# Designing a minibinder against a Eubacterium DUF488 family protein

This site on a DUF488 family protein from Eubacterium posed a problem of mixed chemistry. Hydrophobic side chains lay beside acids, bases and loop backbone, so a binder had to cover nonpolar surface without stranding polar groups. All structures and binding changes described here are computational predictions, not experimental observations.

Target sequence: MMIETKRIYEPKNIMDGYRVLVDSYWPRGFTHSSANVDIWKKELAPSKELIRRFHSGKDSYESFKSQYLEELKNNQAVKTFLSDLKKRLKEENVTLIYSANNKEQNQAVILADYLNTILFQKNKAPRAA

Starting 63-residue binder: MTEREREAAQLARDTVEYAGNWVTPALRRRFREYLRDNGFTRGEVDGAAALLVRLFEAWKRAQ

Predicted complex (target, then binder):
């Protein structure tokens, strides 16, 4: 079981499991019912200043990614979320939901990679040199 | 059996085929949620969820 990402406009699947919205702003055109998410964790999303700079084109994706990763390292809500994920991933998948158009370059991809690295990095024993 | 009941039953069959050993209590809850979100009645949801459990038990015995 891993943490995956899915765009909010893609169909919900039973295998999505726990669906967590990680947009900094509530996505336009959705009610809470129509969004089909279990929870909105805006505290895990990029700061509004950071996401605005990225969306306006002032920051490259690489710069955005670097800054967002720094925000995540200093975010106590991420530590709390990791603890919840360890329990939940024993029973179901977790899917980070986002509204951005670019499926490869968005905050959900960065967050998923960050969380997966922390959760599963210790399963890979280093080789003795 | 109504068309809605047939649809729900097919979803139960597809779910067991796809998930196999992953038909956990959490997946069963998601199955019920999915049916409710698509407008199935409580009776239809309960019937299909019971079918899901029966199909999973049969799938386990066939392994």
């Amino acid at each position: 079981m891993m943490i995956e990402t899915k765009r909010i406009y893609e169909p919900k699947n039973i295998m999505d499991g726990y669906r967590v919205l990680v947009d900094s702003y509530w996505p336009r055109g959705f009610t809470h019912s129509s969004a089909n998410v279990d929870i909105w964790k805006k505290e895990l999303a990029p700061s509004k200043e950071l996401i605005r700079r990225f969306h306006s084109g002032k920051d490259s994706y690489e710069s955005f990614k670097s800054q967002y990763l720094e925000e995540l390292k200093n975010n106590q809500a991420v530590k709390t979320f990791l603890s919840d994920l360890k329990k939940r991933l024993k029973e179901e998948n977790v899917t980070l939901i986002y509204s951005a158009n670019n499926k490869e370059q968005n905050q959900a991809v960065i967050l998923a990679d960050y969380l997966n690295t922390i959760l599963f990095q210790k399963n890979k024993a280093p080789r003795a040199a | 059996m109504t068309e809605r009941e047939r649809e729900a039953a097919q979803l139960a069959r597809d779910t067991v085929e796809y998930a196999g050993n992953w038909v956990t209590p959490a997946l069963r809850r998601r199955f019920r949620e999915y049916l409710r979100d698509n407008g199935f009645t409580r009776g239809e949801v309960d019937g299909a969820a019971a079918l899901l459990v029966r199909l999973f038990e049969a799938w386990k015995r066939a392994q």

Initially, binder Leu11, Tyr18, Leu27 and Tyr34 covered the target's helical Ile14 and Met15, while binder Trp22 rested against target Met1. The binder's second helix also reached the target's charged residues through Thr24, Ala26, Arg30 and Asp37. All replacements below were made in the binder.

## 1. A26I/R30F/Y34L

A26I/R30F/Y34L ranked worse than the starting design and could not be placed reliably. In the second helix, Ala26 had lain against target Glu91 and Glu92, and Tyr34 against Ile14. Arg30 had formed salt bridges with target Asp38 and Glu92 and hydrogen-bonded to the Gly17 backbone. Phenylalanine can do neither, a plausible but unisolated cause.

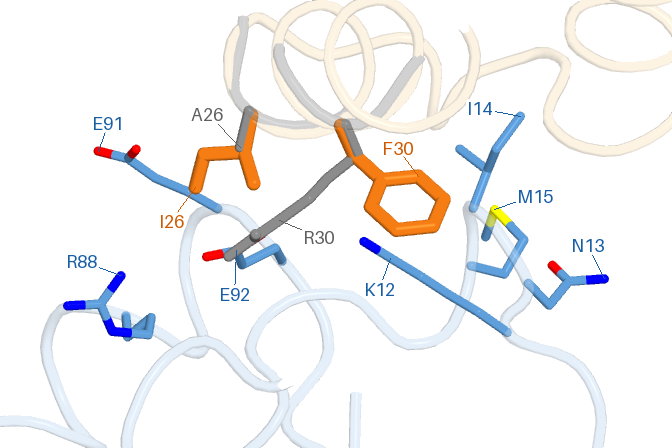
R30F and A26I are overlaid on the earlier pose near target Ile14, Glu91 and Glu92, with old side chains gray, new ones orange and target residues blue. Throughout, dashed lines are the polar contacts of just the one model drawn; the discussion ignores those that don't recur across predictions.

## 2. R30K/F31Y

The calculation disfavored R30K/F31Y and found no dependable binding mode. Lysine kept the charge at position 30 but lacked arginine's broad guanidinium group, which can engage several acceptors at once. Tyrosine added a hydroxyl where Phe31 had only grazed target Ile14. Either replacement could have been responsible.

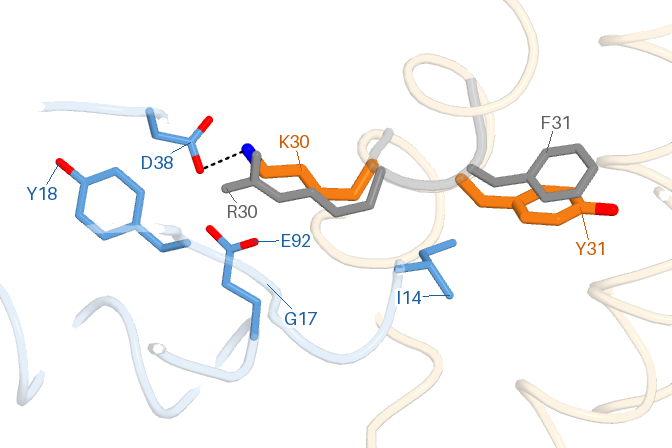
R30K and F31Y are shown with target Ile14, Gly17, Asp38 and Glu92.

## 3. E7R/Y18Q

E7R/Y18Q was a predicted gain and became the best design so far. In the first helix, position 7 had no lasting target contact before or after, and Gln18 lay against target Met15 as tyrosine had. Elsewhere, binder Phe31 settled onto target Ile14, while Arg30 stopped packing against target Gly17 and Asp37 lost its salt bridge to target Lys12. These mixed shifts did not clearly explain the gain.

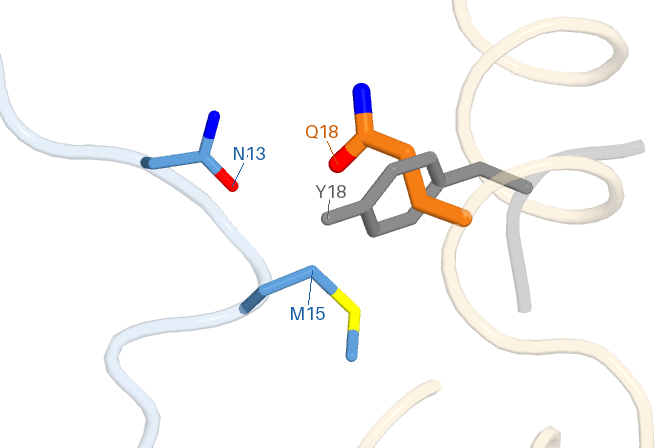
Y18Q is shown beside target Asn13 and Met15.

## 4. T15N/R29E

A large predicted loss followed T15N/R29E, and the binder's position became uncertain. Binder Thr15, in the first helix, had only brushed target Ile14, as Arg29 in the second had brushed target Glu91. Such light contacts explained little, although an acid at position 29 may have repelled the target's glutamates.

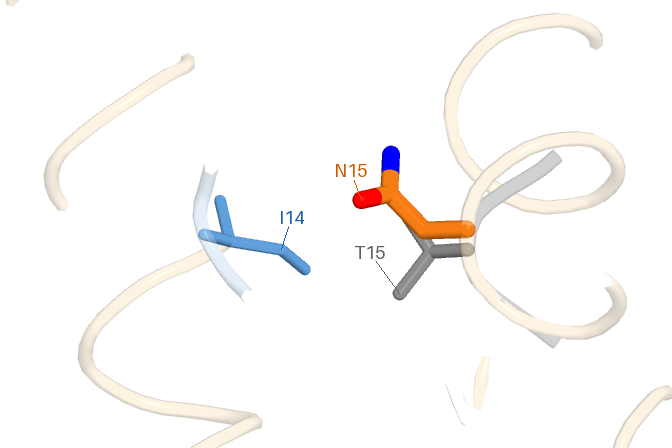
T15N is shown next to target Ile14.

## 5. R30Y/E33A

R30Y/E33A was expected to be a much weaker binder, with no trustworthy pose. Arg30 had paired with target Asp38 and Glu92. Glu33, one helical turn along, had paired with target Lys12 while sitting near the like-charged Asp38. Losing both residues' salt bridges probably outweighed any relief of repulsion.

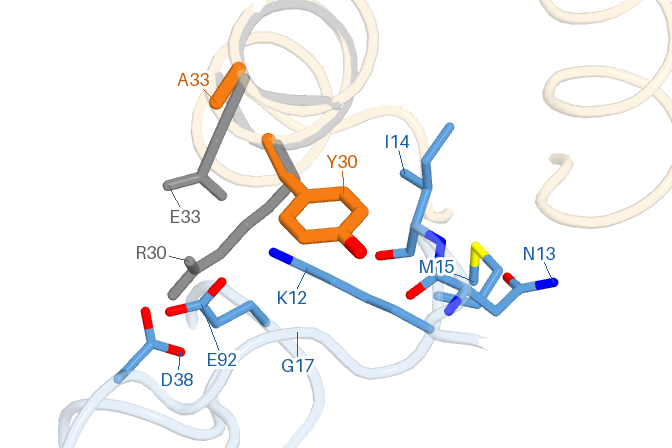
R30Y and E33A are superimposed on the earlier pose near target Lys12, Asp38 and Glu92.

## 6. L27I/R30K

L27I/R30K ranked worse, and its docking was unresolved. Leu27, in the second helix, had covered target Ile14 and Met15, a fit that β-branched isoleucine might have disturbed. Lysine at position 30 had also appeared in candidate 2, suggesting that positive charge alone could not substitute for arginine.

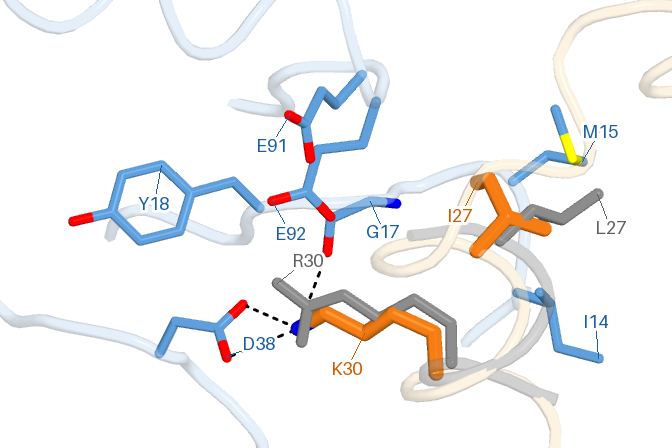
R30K and L27I appear with target Ile14, Met15, Asp38 and Glu92.

## 7. F31G/E33K

F31G/E33K was predicted to be strongly deleterious, leaving no credible arrangement of the complex. Glycine removed the ring that had rested on target Ile14 and may have loosened the helix. Lysine put a positive charge where Glu33 had paired with target Lys12. Their separate costs were unknown.

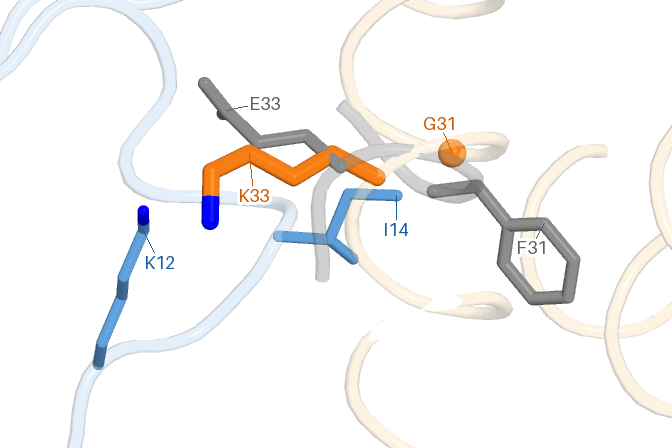
E33K and F31G are drawn with target Lys12 and Ile14.

## 8. L27A/R30Q/Y34M

The calculation heavily disfavored L27A/R30Q/Y34M and could not settle on a pose. Alanine shortened the side chain that had covered target Ile14 and Met15, and flexible methionine replaced a ring against Ile14. Neutral glutamine could not keep Arg30's salt bridges. Hydrophobic and electrostatic contacts probably suffered together.

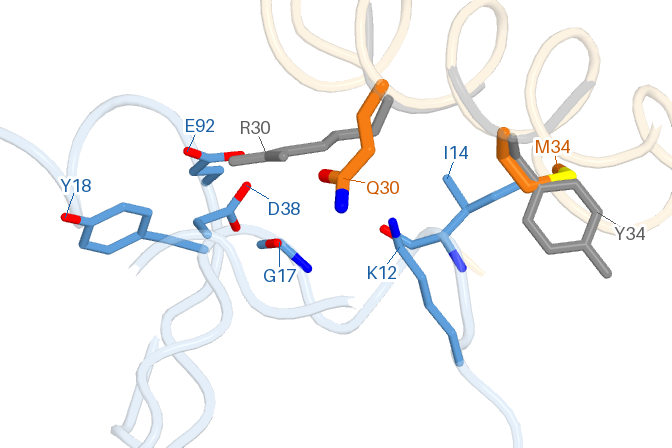
R30Q and Y34M are laid over the earlier pose near target Ile14, Asp38 and Glu92.

## 9. Q18P/D37E

Q18P/D37E gave a predicted loss. The longer Glu37 formed a salt bridge with target Lys12, which aspartate had only skimmed, but Pro18 lost glutamine's contact with target Met15. Proline lacks a backbone NH and may also have distorted the first helix, offsetting any benefit from the ion pair.

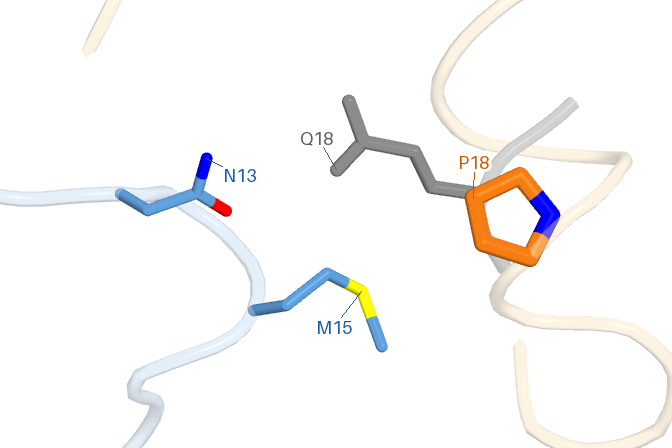
Q18P is shown near target Asn13 and Met15.

## 10. R30E/Y34Q

R30E/Y34Q ranked far worse and had no reliable placement. Glutamate put a negative charge where Arg30 had bridged target Asp38 and Glu92, presumably turning attraction into repulsion. Glutamine also offered target Ile14 less nonpolar surface than Tyr34 had.

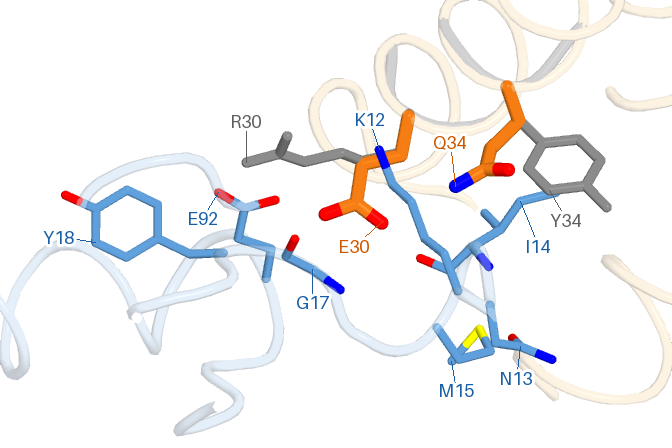
R30E and Y34Q are overlaid on the earlier pose with target Ile14, Gly17 and Glu92.

## 11. V23K/P25E/R28E

V23K/P25E/R28E ranked far better and became the best design so far. In the loop between the helices, Val23 had made no persistent target contact, whereas Lys23 lay against target Glu91 and formed a backbone-to-backbone hydrogen bond with it. Positions 25 and 28, in the second helix, made no steady contact before or after.

Binder Trp22 left target Met1, packed against Met15 and Gly17, and hydrogen-bonded to Asn93. Meanwhile, binder Thr24 lost its hydrogen bond to the target Glu91 backbone, and Ala19 eased away from target Met15. The gain plausibly came from this reseated loop, which removing Pro25 may have permitted, but no replacement was tested alone.

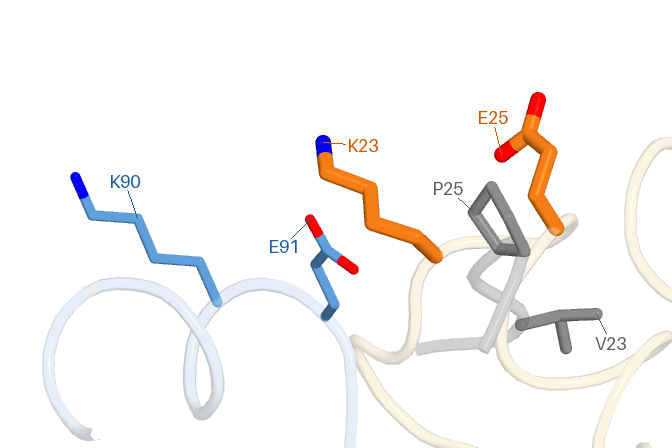
V23K and P25E are shown near target Lys90 and Glu91, with the old binder laid onto the new pose.

## 12. W22P/K23V

W22P/K23V was expected to bind much more weakly. Trp22 had contacted target Met15, Gly17, Glu92 and Asn93, whereas proline merely grazed Glu91, and binder Gln18 also lost target Met15. Val23 kept both the packing and the backbone hydrogen bond with target Glu91. Those contacts therefore did not require lysine, making W22P the likelier cause.

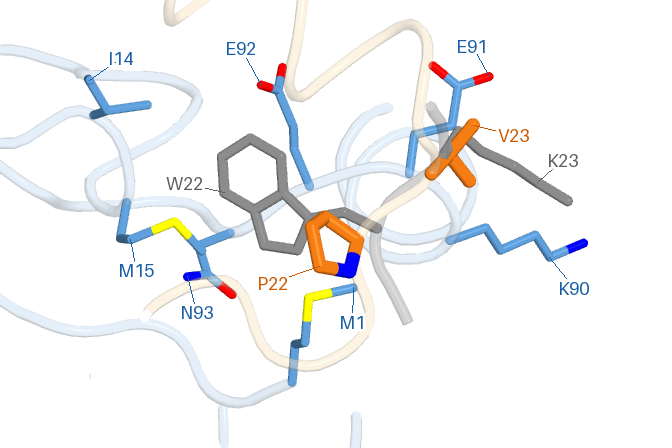
W22P and K23V are drawn with target Met15, Glu91, Glu92 and Asn93.

## 13. A19F/R30L

A19F/R30L brought a large predicted loss and an indeterminate pose. In the first helix, Ala19 had only just reached target Met15, and phenylalanine may have been too bulky there. Arg30 had regained its contacts with target Gly17, and leucine could supply neither that hydrogen bond nor the salt bridges to Asp38 and Glu92.

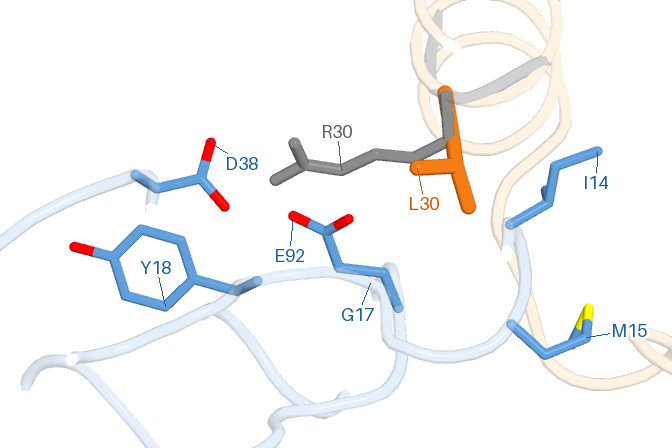
R30L is superimposed on the earlier pose near target Gly17, Asp38 and Glu92.

## 14. Q18Y/W22A/E28R

Q18Y/W22A/E28R was strongly disfavored by the calculation, with no convincing docking. Starting residues returned at position 18, beside target Met15, and at position 28, which had no stable target contact. Alanine removed Trp22's broad ring and its hydrogen bond to target Asn93. This echoed candidate 12, although the reversions may have contributed.

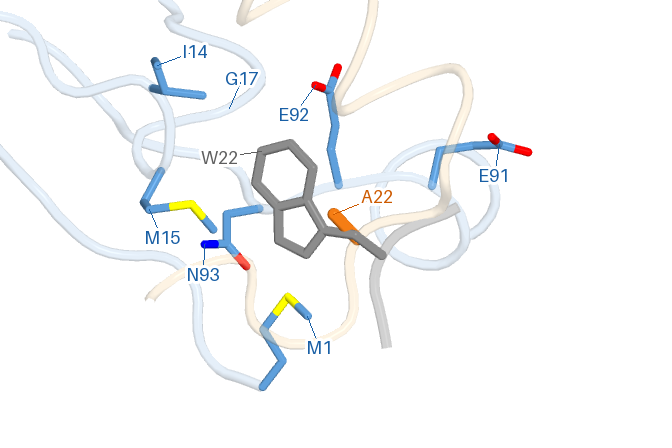
W22A appears with target Met15, Gly17, Glu92 and Asn93.

## 15. Q18I/A19S/F31M

Q18I/A19S/F31M was predicted to be deleterious. Ile18 still packed against target Met15, Ser19 still brushed it, and Met31 took over phenylalanine's contact with target Ile14. The unchanged pattern of contacts did not account for the loss, though subtler fit or lower helix stability might have.

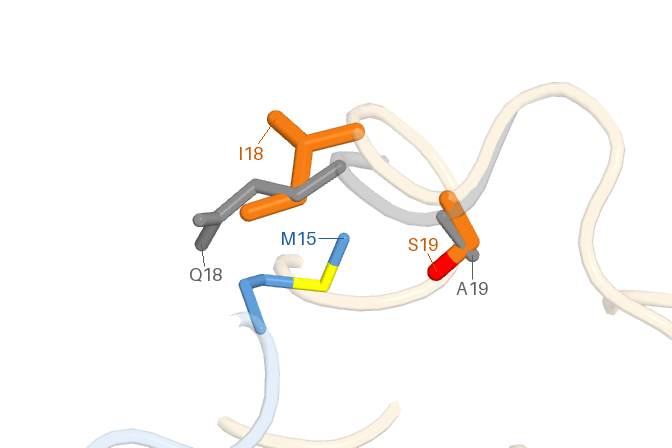
Q18I and A19S are shown beside target Met15.

## 16. A19V/W22I/R30V

A19V/W22I/R30V ranked far worse, and no pose could be assigned with confidence. Valine added bulk where Ala19 had skimmed target Met15. Ile22 and Val30 offered no side-chain donors for target Asn93 or the Gly17 backbone, and Val30 had no charge for Asp38 and Glu92. Hydrophobicity apparently could not replace these polar interactions.

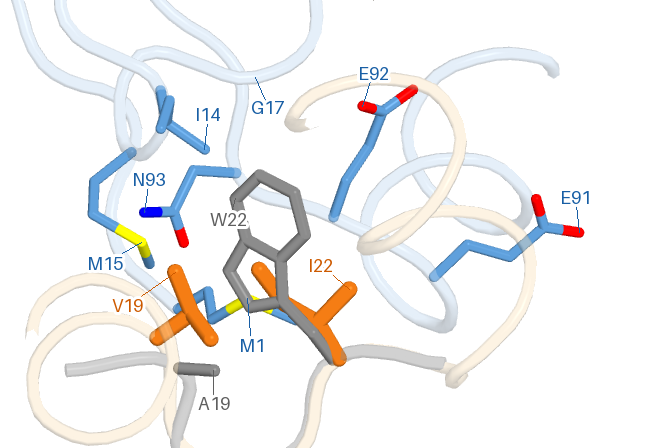
W22I and A19V are laid over the earlier pose near target Met15, Gly17 and Asn93.

## The final design

Candidate 11 was the best overall, carrying E7R/Y18Q/V23K/P25E/R28E. It ranked far better than the start, and its interface was predicted with confidence.

Final sequence: MTERERRAAQLARDTVEQAGNWKTEALERRFREYLRDNGFTRGEVDGAAALLVRLFEAWKRAQ

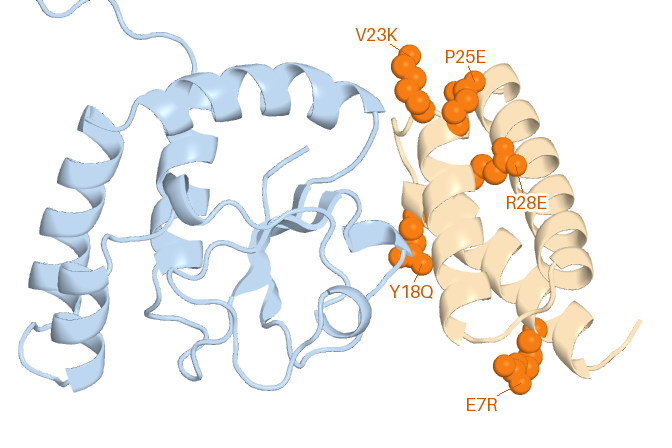
The final complex is shown with the target pale blue, the binder pale orange and side chains that differ from the start as orange spheres.

## What this target wants

The predictions favored arginine at binder position 30, pairing with target Asp38 and Glu92 and bonding to the Gly17 backbone, despite nearby Arg88. They also favored tryptophan at position 22, whose ring covered target Met15 and Gly17 and hydrogen-bonded to Asn93. Every candidate that replaced either residue ranked lower, though always with other replacements present. Position 23 contributed backbone pairing with target Glu91, which either lysine or valine could support.

Around these, the favored design covered target Ile14 with the large, mostly nonpolar Leu11, Phe31 and Tyr34, and met Met15 with Gln18. Its small Ala26 lay against target Glu91, its basic Arg29 paired with Glu92, and its acidic Glu33 and Asp37 paired with Lys12.

The predictions argued against reversing the charges at binder positions 29, 30 or 33, stripping cover from target Ile14, or putting proline at binder positions 18 or 22. Because the replacements came in groups, these cautions remained inferences, best supported for Arg30 and Trp22.